Designing a nanobody against a MoaD/ThiS family protein

The target is a MoaD/ThiS family protein from Desulfobacterales, or possibly one domain of it. Members of this family are typically small sulfur carriers with a ubiquitin-like fold.

Target sequence: MISVNVKLYGTLPWRFQGYDPEKGLTVQLGQGARVLDLTEKLNIAPADTGVVAIDGRVAKPEERIRAGATIRIFQVAHGG

Starting nanobody: EVQLVESGGGLVQAGGSLRLSCVASGITISDNVMAWYRQPPGNERDWVATIFQEYTDYADSVKGRFTVSRDNAKNTLYLQMNSLEPEDTATYYCWDDDNNIWGQGTLVTVSS

Modelled complex:
Amino acid sequence: MISVNVKLYGTLPWRFQGYDPEKGLTVQLGQGARVLDLTEKLNIAPADTGVVAIDGRVAKPEERIRAGATIRIFQVAHGG
Amino acid sequence: EVQLVESGGGLVQAGGSLRLSCVASGITISDNVMAWYRQPPGNERDWVATIFQEYTDYADSVKGRFTVSRDNAKNTLYLQMNSLEPEDTATYYCWDDDNNIWGQGTLVTVSS
Repeated sequence: MISVNVKLYGTLPWRFQGYDPEKGLTVQLGQGARVLDLTEKLNIAPADTGVVAIDGRVAKPEERIRAGATIRIFQVAHGG
Repeated sequence: EVQLVESGGGLVQAGGSLRLSCVASGITISDNVMAWYRQPPGNERDWVATIFQEYTDYADSVKGRFTVSRDNAKNTLYLQMNSLEPEDTATYYCWDDDNNIWGQGTLVTVSS
């Protein structure tokens, strides 16, 4: 298992009861987890996922996540 | 000591333009998640725009009219506001999400 810190932007925080923007979420993932595994675990559909950044760098859905990474997930604009 | 100072607000006619500035001191904002919020008179503070590196996003009500940007050499965040409407009247606040810091706000009044 690896542990990552996740910060959410736009309307994505509204999906998580008690979300604290200063702390973000601590999420446990399997060894070798990718960005798409994280968004799936958080129930964030691909249609709702905008930019994802790992440690300040924009990442693709297939990119692997290292333990202790900080991950930022930005929303896709819905309805303009 | 970290500080965000907004400027550029004022009175403008509907259809006009303004550019707001937010100058940061005590921190470098180039890698931070930065945002603009606004508080219309008698209402809650509403999200307007977010910038992170090349990523930008906007509230539906301002999309296509407002542009968020920054100048890393000047450590300054901007909000270019075009085609202003009376509904855009609000106090505009700069927000540094990485440091949890608000600016003091700058008032924009759009008259018909």

The target's site spans strand residues Lys7, Tyr9, Val51, Ala53, Arg72, Phe74 and Gln75, helical Thr11, and loop residues Gly10, Pro21, Glu22, Gly56, Val58 and Ala77. All structures and binding effects here come from computation, not experiment.

Every edit is to the nanobody, whose residues are numbered sequentially rather than by an antibody scheme. Each variant is built on and compared with the current lead, the best design so far. At first that is the starting nanobody, which has no reliably modelled position on the target.

1. What does N100E, in CDR3, do? Predicted affinity falls. The edit replaces a neutral amide with a longer, negatively charged side chain. Neither design docks convincingly, so no contact can explain the drop, and the starting nanobody remains the current lead.

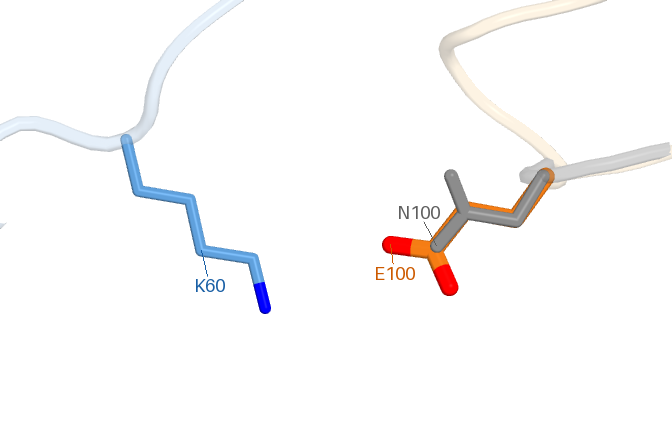
N100E near the target's Lys60, with the old binder laid onto the new pose and, as in all close-ups, the old side chain gray, the new one orange and target residues blue. Each close-up shows one of several predicted models, with close polar atoms joined by dashes; only those that persist from model to model count as bonds in the text.

2. What about V33Y in CDR1, Q53N in CDR2 and D98Q in CDR3 together? This variant underperforms in silico and is dropped. It adds an aromatic ring, shortens an amide and removes a charge, but its placement is still uncertain and the edits cannot be judged separately.

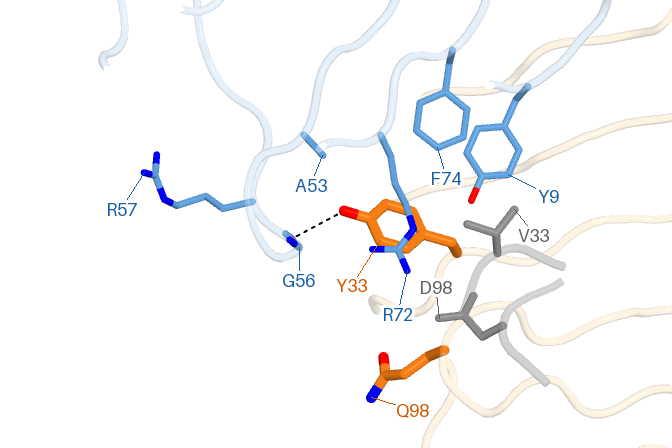
V33Y and D98Q with the target's Tyr9, Ala53, Gly56, Arg57, Arg72 and Phe74.

3. How does D57L in CDR2 fare alongside D98N in CDR3? The pair is predicted to bind better and becomes the current lead. A credible complex now appears, with the binder's Leu57 resting against the target's Tyr9, Phe74, Gln75 and Ala77, and its Asn98 just grazing the target's Arg72. Leucine plausibly suits this largely nonpolar patch better than aspartate, which is costly to pull out of water, though this variant alone cannot divide the credit.

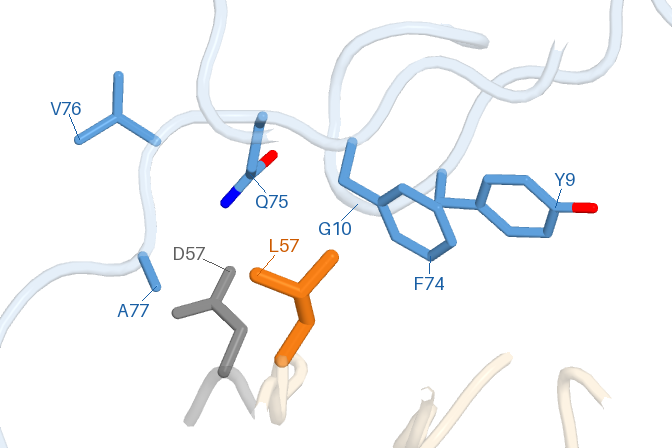
D57L with the target's Tyr9, Gly10, Phe74, Gln75, Val76 and Ala77.

4. What happens with W95F in CDR3? The edit is predicted to be harmless, with no clear benefit. Tryptophan lies against the target's Pro21 and Glu22, while the smaller phenylalanine reaches only Glu22. The binder's Asn100 and Trp102 gain hydrogen bonds to the target's Lys7 and Glu22, respectively, which may offset the loss. The current lead keeps Trp95.

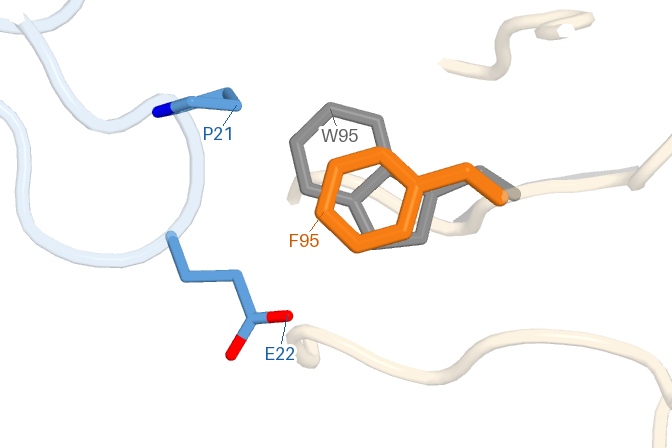
W95F with the target's Pro21 and Glu22.

5. What follows from D97N and N100Q, both in CDR3? Predicted affinity falls sharply, and the variant is discarded. In the current lead, Asp97 forms salt bridges with the target's Lys7 and Arg72 and both hydrogen-bonds to and packs against its Tyr9. The binder's Asn100 touches and hydrogen-bonds to the target's Glu22. After the edits, no dependable binding position remains. Losing the charge between two basic residues is a likely cause, although the longer glutamine may contribute.

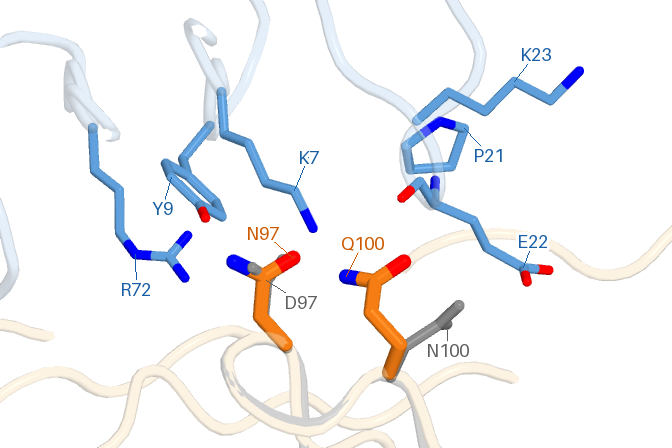
D97N and N100Q laid onto the earlier design's pose, with the target's Lys7, Tyr9, Pro21, Glu22, Lys23 and Arg72.

6. And W95V with N100R, also in CDR3? These edits are expected to reduce affinity greatly and are not kept. The binder's Trp95 and Asn100 both meet the target's Pro21–Glu22 loop, whereas the variant cannot be placed with confidence. Valine may be too small to cover that loop, or arginine too bulky beside it, despite a charge that complements the target's Glu22.

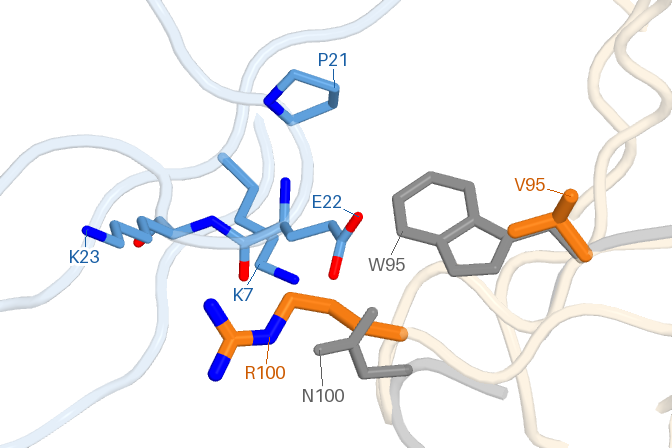
N100R and W95V laid onto the earlier design's pose, with the target's Lys7, Pro21, Glu22 and Lys23.

7. What is the effect of N100D alone? The variant is predicted to bind worse, so Asn100 stays. Aspartate has nearly the same shape and still touches the target's Glu22, but it replaces a hydrogen bond with two negative charges close together, which probably repel. The binder's Trp102 gains a hydrogen bond to that glutamate, while its Leu57 loses contact with the target's Ala77.

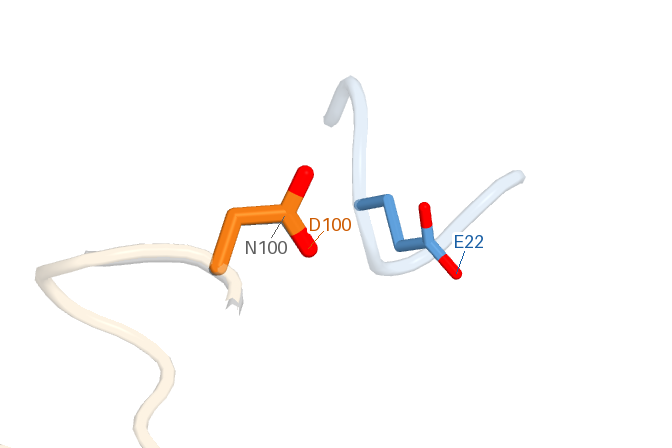
N100D with the target's Glu22.

8. How do V33T in CDR1, L57I in CDR2 and N98D in CDR3 perform together? They underperform badly in silico and are set aside. In the current lead, Val33 and Leu57 both press on the target's Tyr9 and Phe74, and Asn98 brushes its Arg72. The variant has no trustworthy docked position. Adding a hydroxyl and moving a branch could disturb the packing on those rings, but the restored charge may matter too.

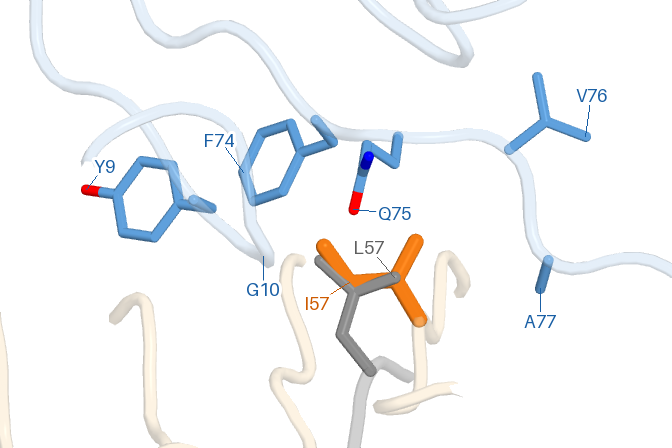
L57I with the target's Tyr9, Gly10, Phe74, Gln75, Val76 and Ala77.

9. What comes of F52W in CDR2? Predicted affinity rises, and this variant becomes the current lead. Phenylalanine sits against the target's Ala53 and Phe74; tryptophan keeps those contacts and extends to its Val58. The larger ring system probably helps by burying more of this hydrophobic stretch.

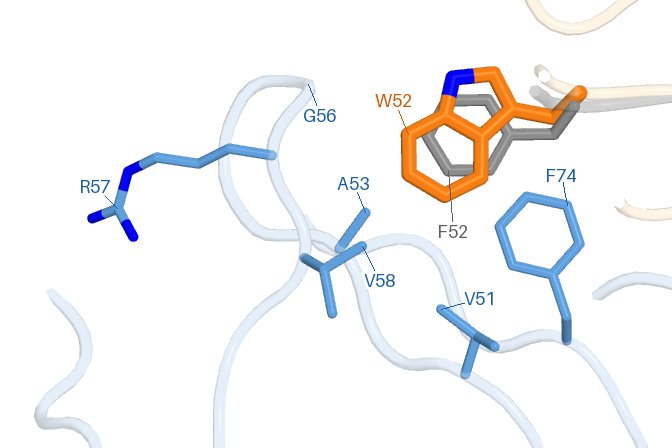
F52W with the target's Val51, Ala53, Gly56, Arg57, Val58 and Phe74.

10. What about N32D in CDR1, Q53Y in CDR2 and W95F in CDR3? Predicted affinity is essentially unchanged, and the current lead stays. Binder positions 32 and 53 make no lasting contact before or after, and Phe95 covers the target's Pro21 and Glu22 as tryptophan does. The binder's Asp97 gains a backbone hydrogen bond to the target's Lys7, and its Asn100 now bonds to the backbone of the target's Glu22 in place of the earlier link. These shifts bring no evident advantage.

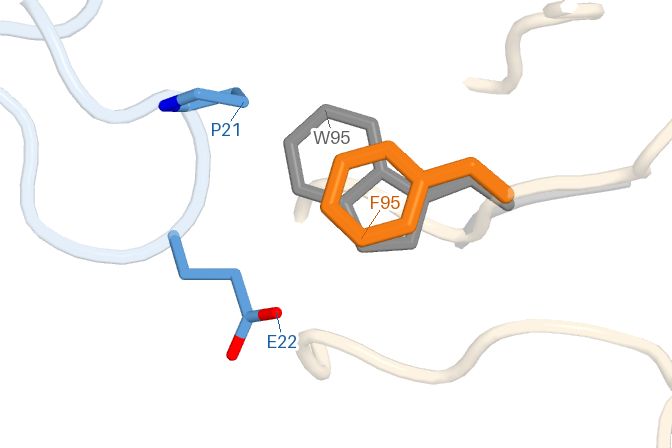
W95F with the target's Pro21 and Glu22.

11. How does W95F fare with E54I and T56I in CDR2? The combination is expected to enhance affinity, and all three edits enter the current lead. Binder position 54 stays clear of the target, position 56 still only skims the target's Ala77, and Phe95 keeps the contacts with its Pro21 and Glu22. The hydrogen-bond shifts of variant 10 recur, and the binder's Asn100 also bonds to the target's Lys7. Since W95F looks neutral in variant 4, the isoleucines may contribute, but their contacts do not show how.

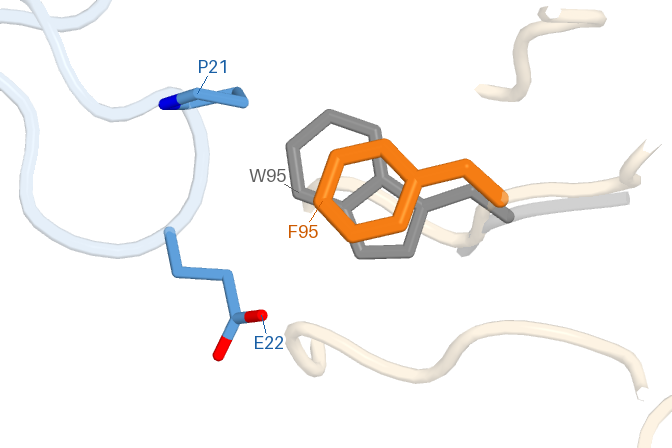
W95F with the target's Pro21 and Glu22.

12. What does N98D in CDR3 do by itself? It is predicted to be harmful, so Asn98 is retained. The loss comes even though a glancing contact with the target's Arg72 becomes a salt bridge, and the contacts do not explain it. Perhaps a second acid next to the binder's Asp97, which already pairs with that arginine, costs more in repulsion and lost hydration than it returns.

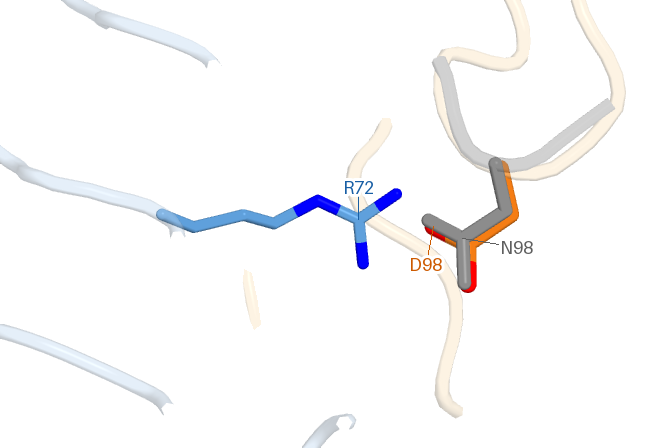
N98D with the target's Arg72.

13. What happens with N100G in CDR3? The variant is predicted to bind about as well as the current lead, which is kept. Asparagine hydrogen-bonds to the target's Lys7 and the backbone of its Glu22, and also packs against that glutamate. Glycine leaves only a faint contact with Glu22, suggesting that those hydrogen bonds are worth little overall.

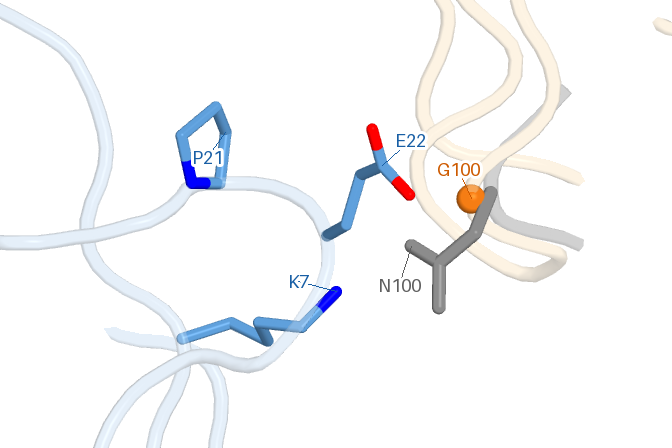
N100G with the target's Lys7, Pro21 and Glu22.

14. And N100A at the same position? This variant outperforms in silico and becomes the current lead. Alanine also gives up the hydrogen bonds to the target's Lys7 and Glu22, but still packs against Glu22. Its methyl group may supply the contact that glycine lacks, without the cost of burying an amide or the repulsion likely with aspartate.

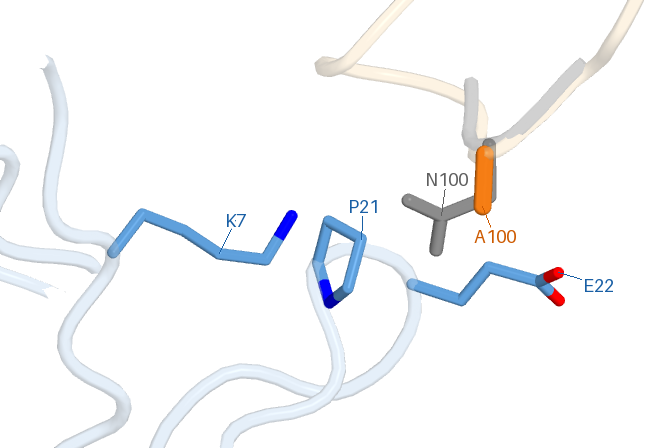
N100A with the target's Lys7, Pro21 and Glu22.

15. What results from V33A in CDR1 with D97P in CDR3? Predicted affinity falls steeply, and neither edit is kept. The binder's Val33 rests on the target's Tyr9, while its Asp97 engages the target's Lys7, Tyr9 and Arg72; the variant no longer docks reliably. Proline removes the charge and constrains the backbone, and alanine offers less packing surface. The result echoes variant 5, but again Asp97 is not changed alone.

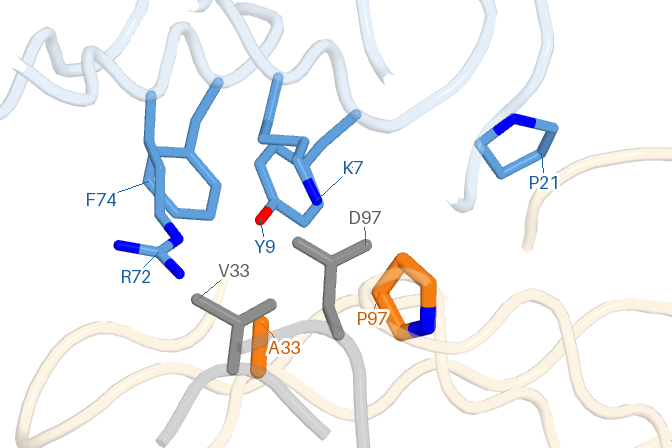
D97P and V33A with the target's Lys7, Tyr9, Pro21, Arg72 and Phe74.

16. How does L57I in CDR2 perform on its own? The variant is predicted to bind far worse and is dropped. Isoleucine keeps leucine's contacts with the target's Tyr9 and Gln75 but misses its Phe74 and Ala77, although the binder's Val33 picks up Phe74. The two side chains are equal in size and similarly hydrophobic, so shape seems decisive: branching nearer the backbone appears to fit this patch poorly.

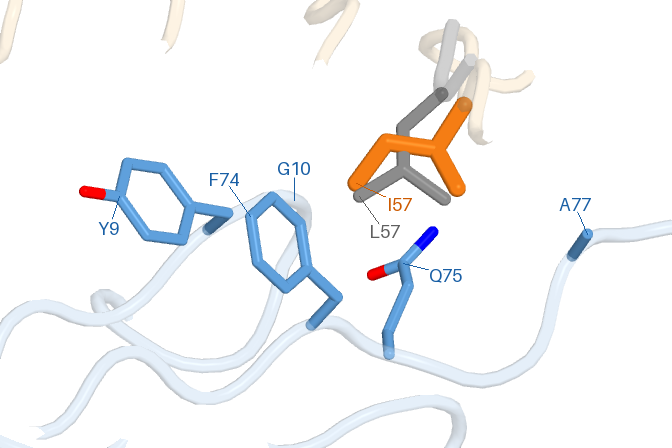
L57I with the target's Tyr9, Gly10, Phe74, Gln75 and Ala77.

17. What about L57N? It is expected to reduce affinity greatly, and Leu57 stays. Asparagine touches the target's Gln75 and hydrogen-bonds to its backbone, but loses the target's Tyr9, Phe74 and Ala77. Although it branches where leucine does, its polar tip seems a poor substitute for nonpolar packing.

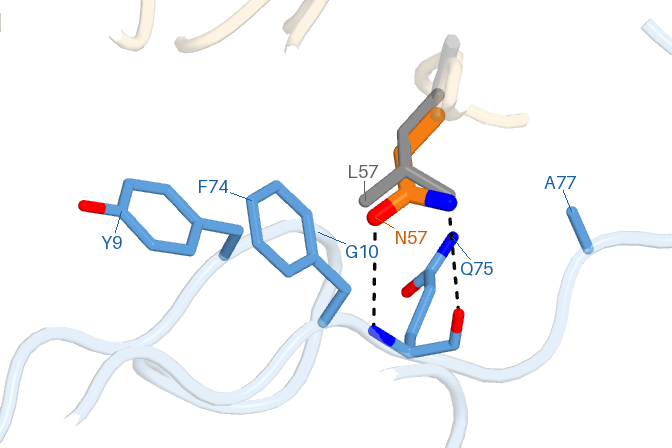
L57N with the target's Tyr9, Gly10, Phe74, Gln75 and Ala77.

18. What does T50W in CDR2 do? The edit is predicted to be very harmful and is not adopted. Threonine touches the target's Tyr9, and tryptophan reaches both Tyr9 and Phe74. The binder's Val33 also gains the target's Phe74, but its Leu57 loses both aromatic rings. The bulky indole probably crowds the leucine out of a better-fitting arrangement.

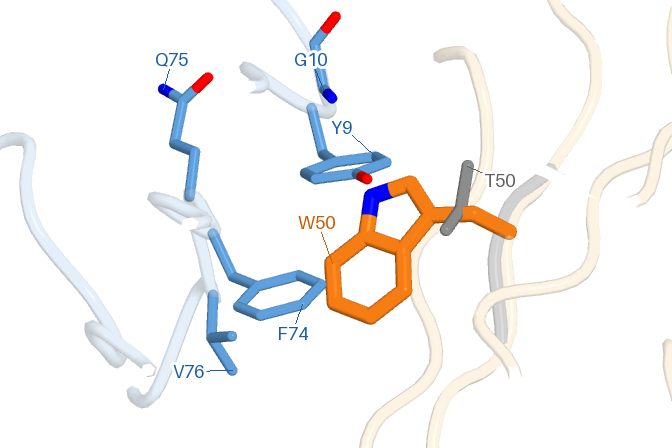
T50W with the target's Tyr9, Gly10, Phe74, Gln75 and Val76.

The best design overall is variant 14, carrying F52W, E54I, T56I, D57L, W95F, D98N and N100A. It is predicted to bind far better than the starting nanobody, with a confidently modelled interface.

Final nanobody: EVQLVESGGGLVQAGGSLRLSCVASGITISDNVMAWYRQPPGNERDWVATIWQIYILYADSVKGRFTVSRDNAKNTLYLQMNSLEPEDTATYYCFDDNNAIWGQGTLVTVSS

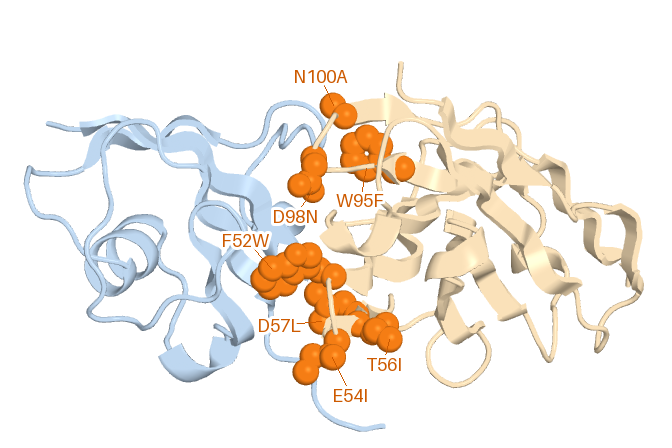
The whole final complex, with the target pale blue, the binder pale orange and side chains that differ from the start as orange spheres.

What does this target want from a binder? The predictions favor closely fitted hydrophobic packing around the target's Tyr9 and Phe74. Leucine at binder position 57 covers both rings and reaches the target's Gln75 and Ala77, while the binder's modest Val33 and Thr50 also meet Tyr9. A large aromatic is favored at binder position 52, where tryptophan spans the target's Ala53, Gly56, Val58 and Phe74. The binder's Tyr55 and framework Trp47 extend the interface to the target's Val51 and Gly10, respectively, though neither is tested by an edit.

In CDR3, the predictions favor keeping Asp97 against the target's Lys7, Arg72 and Tyr9, with the caveat that it is only ever edited alongside another residue. Neutral asparagine is preferred to aspartate at binder position 98. The target's Pro21–Glu22 loop is best matched by an aromatic at binder position 95 and a small, nonpolar alanine at 100, with framework Trp102 hydrogen-bonding to Glu22.

The predictions argue against isoleucine or a polar residue at binder position 57, tryptophan's bulk at 50, and acids at 98 or 100. A new hydrogen bond or salt bridge does not by itself raise predicted affinity here, and added contact appears most useful when it leaves the existing packing intact.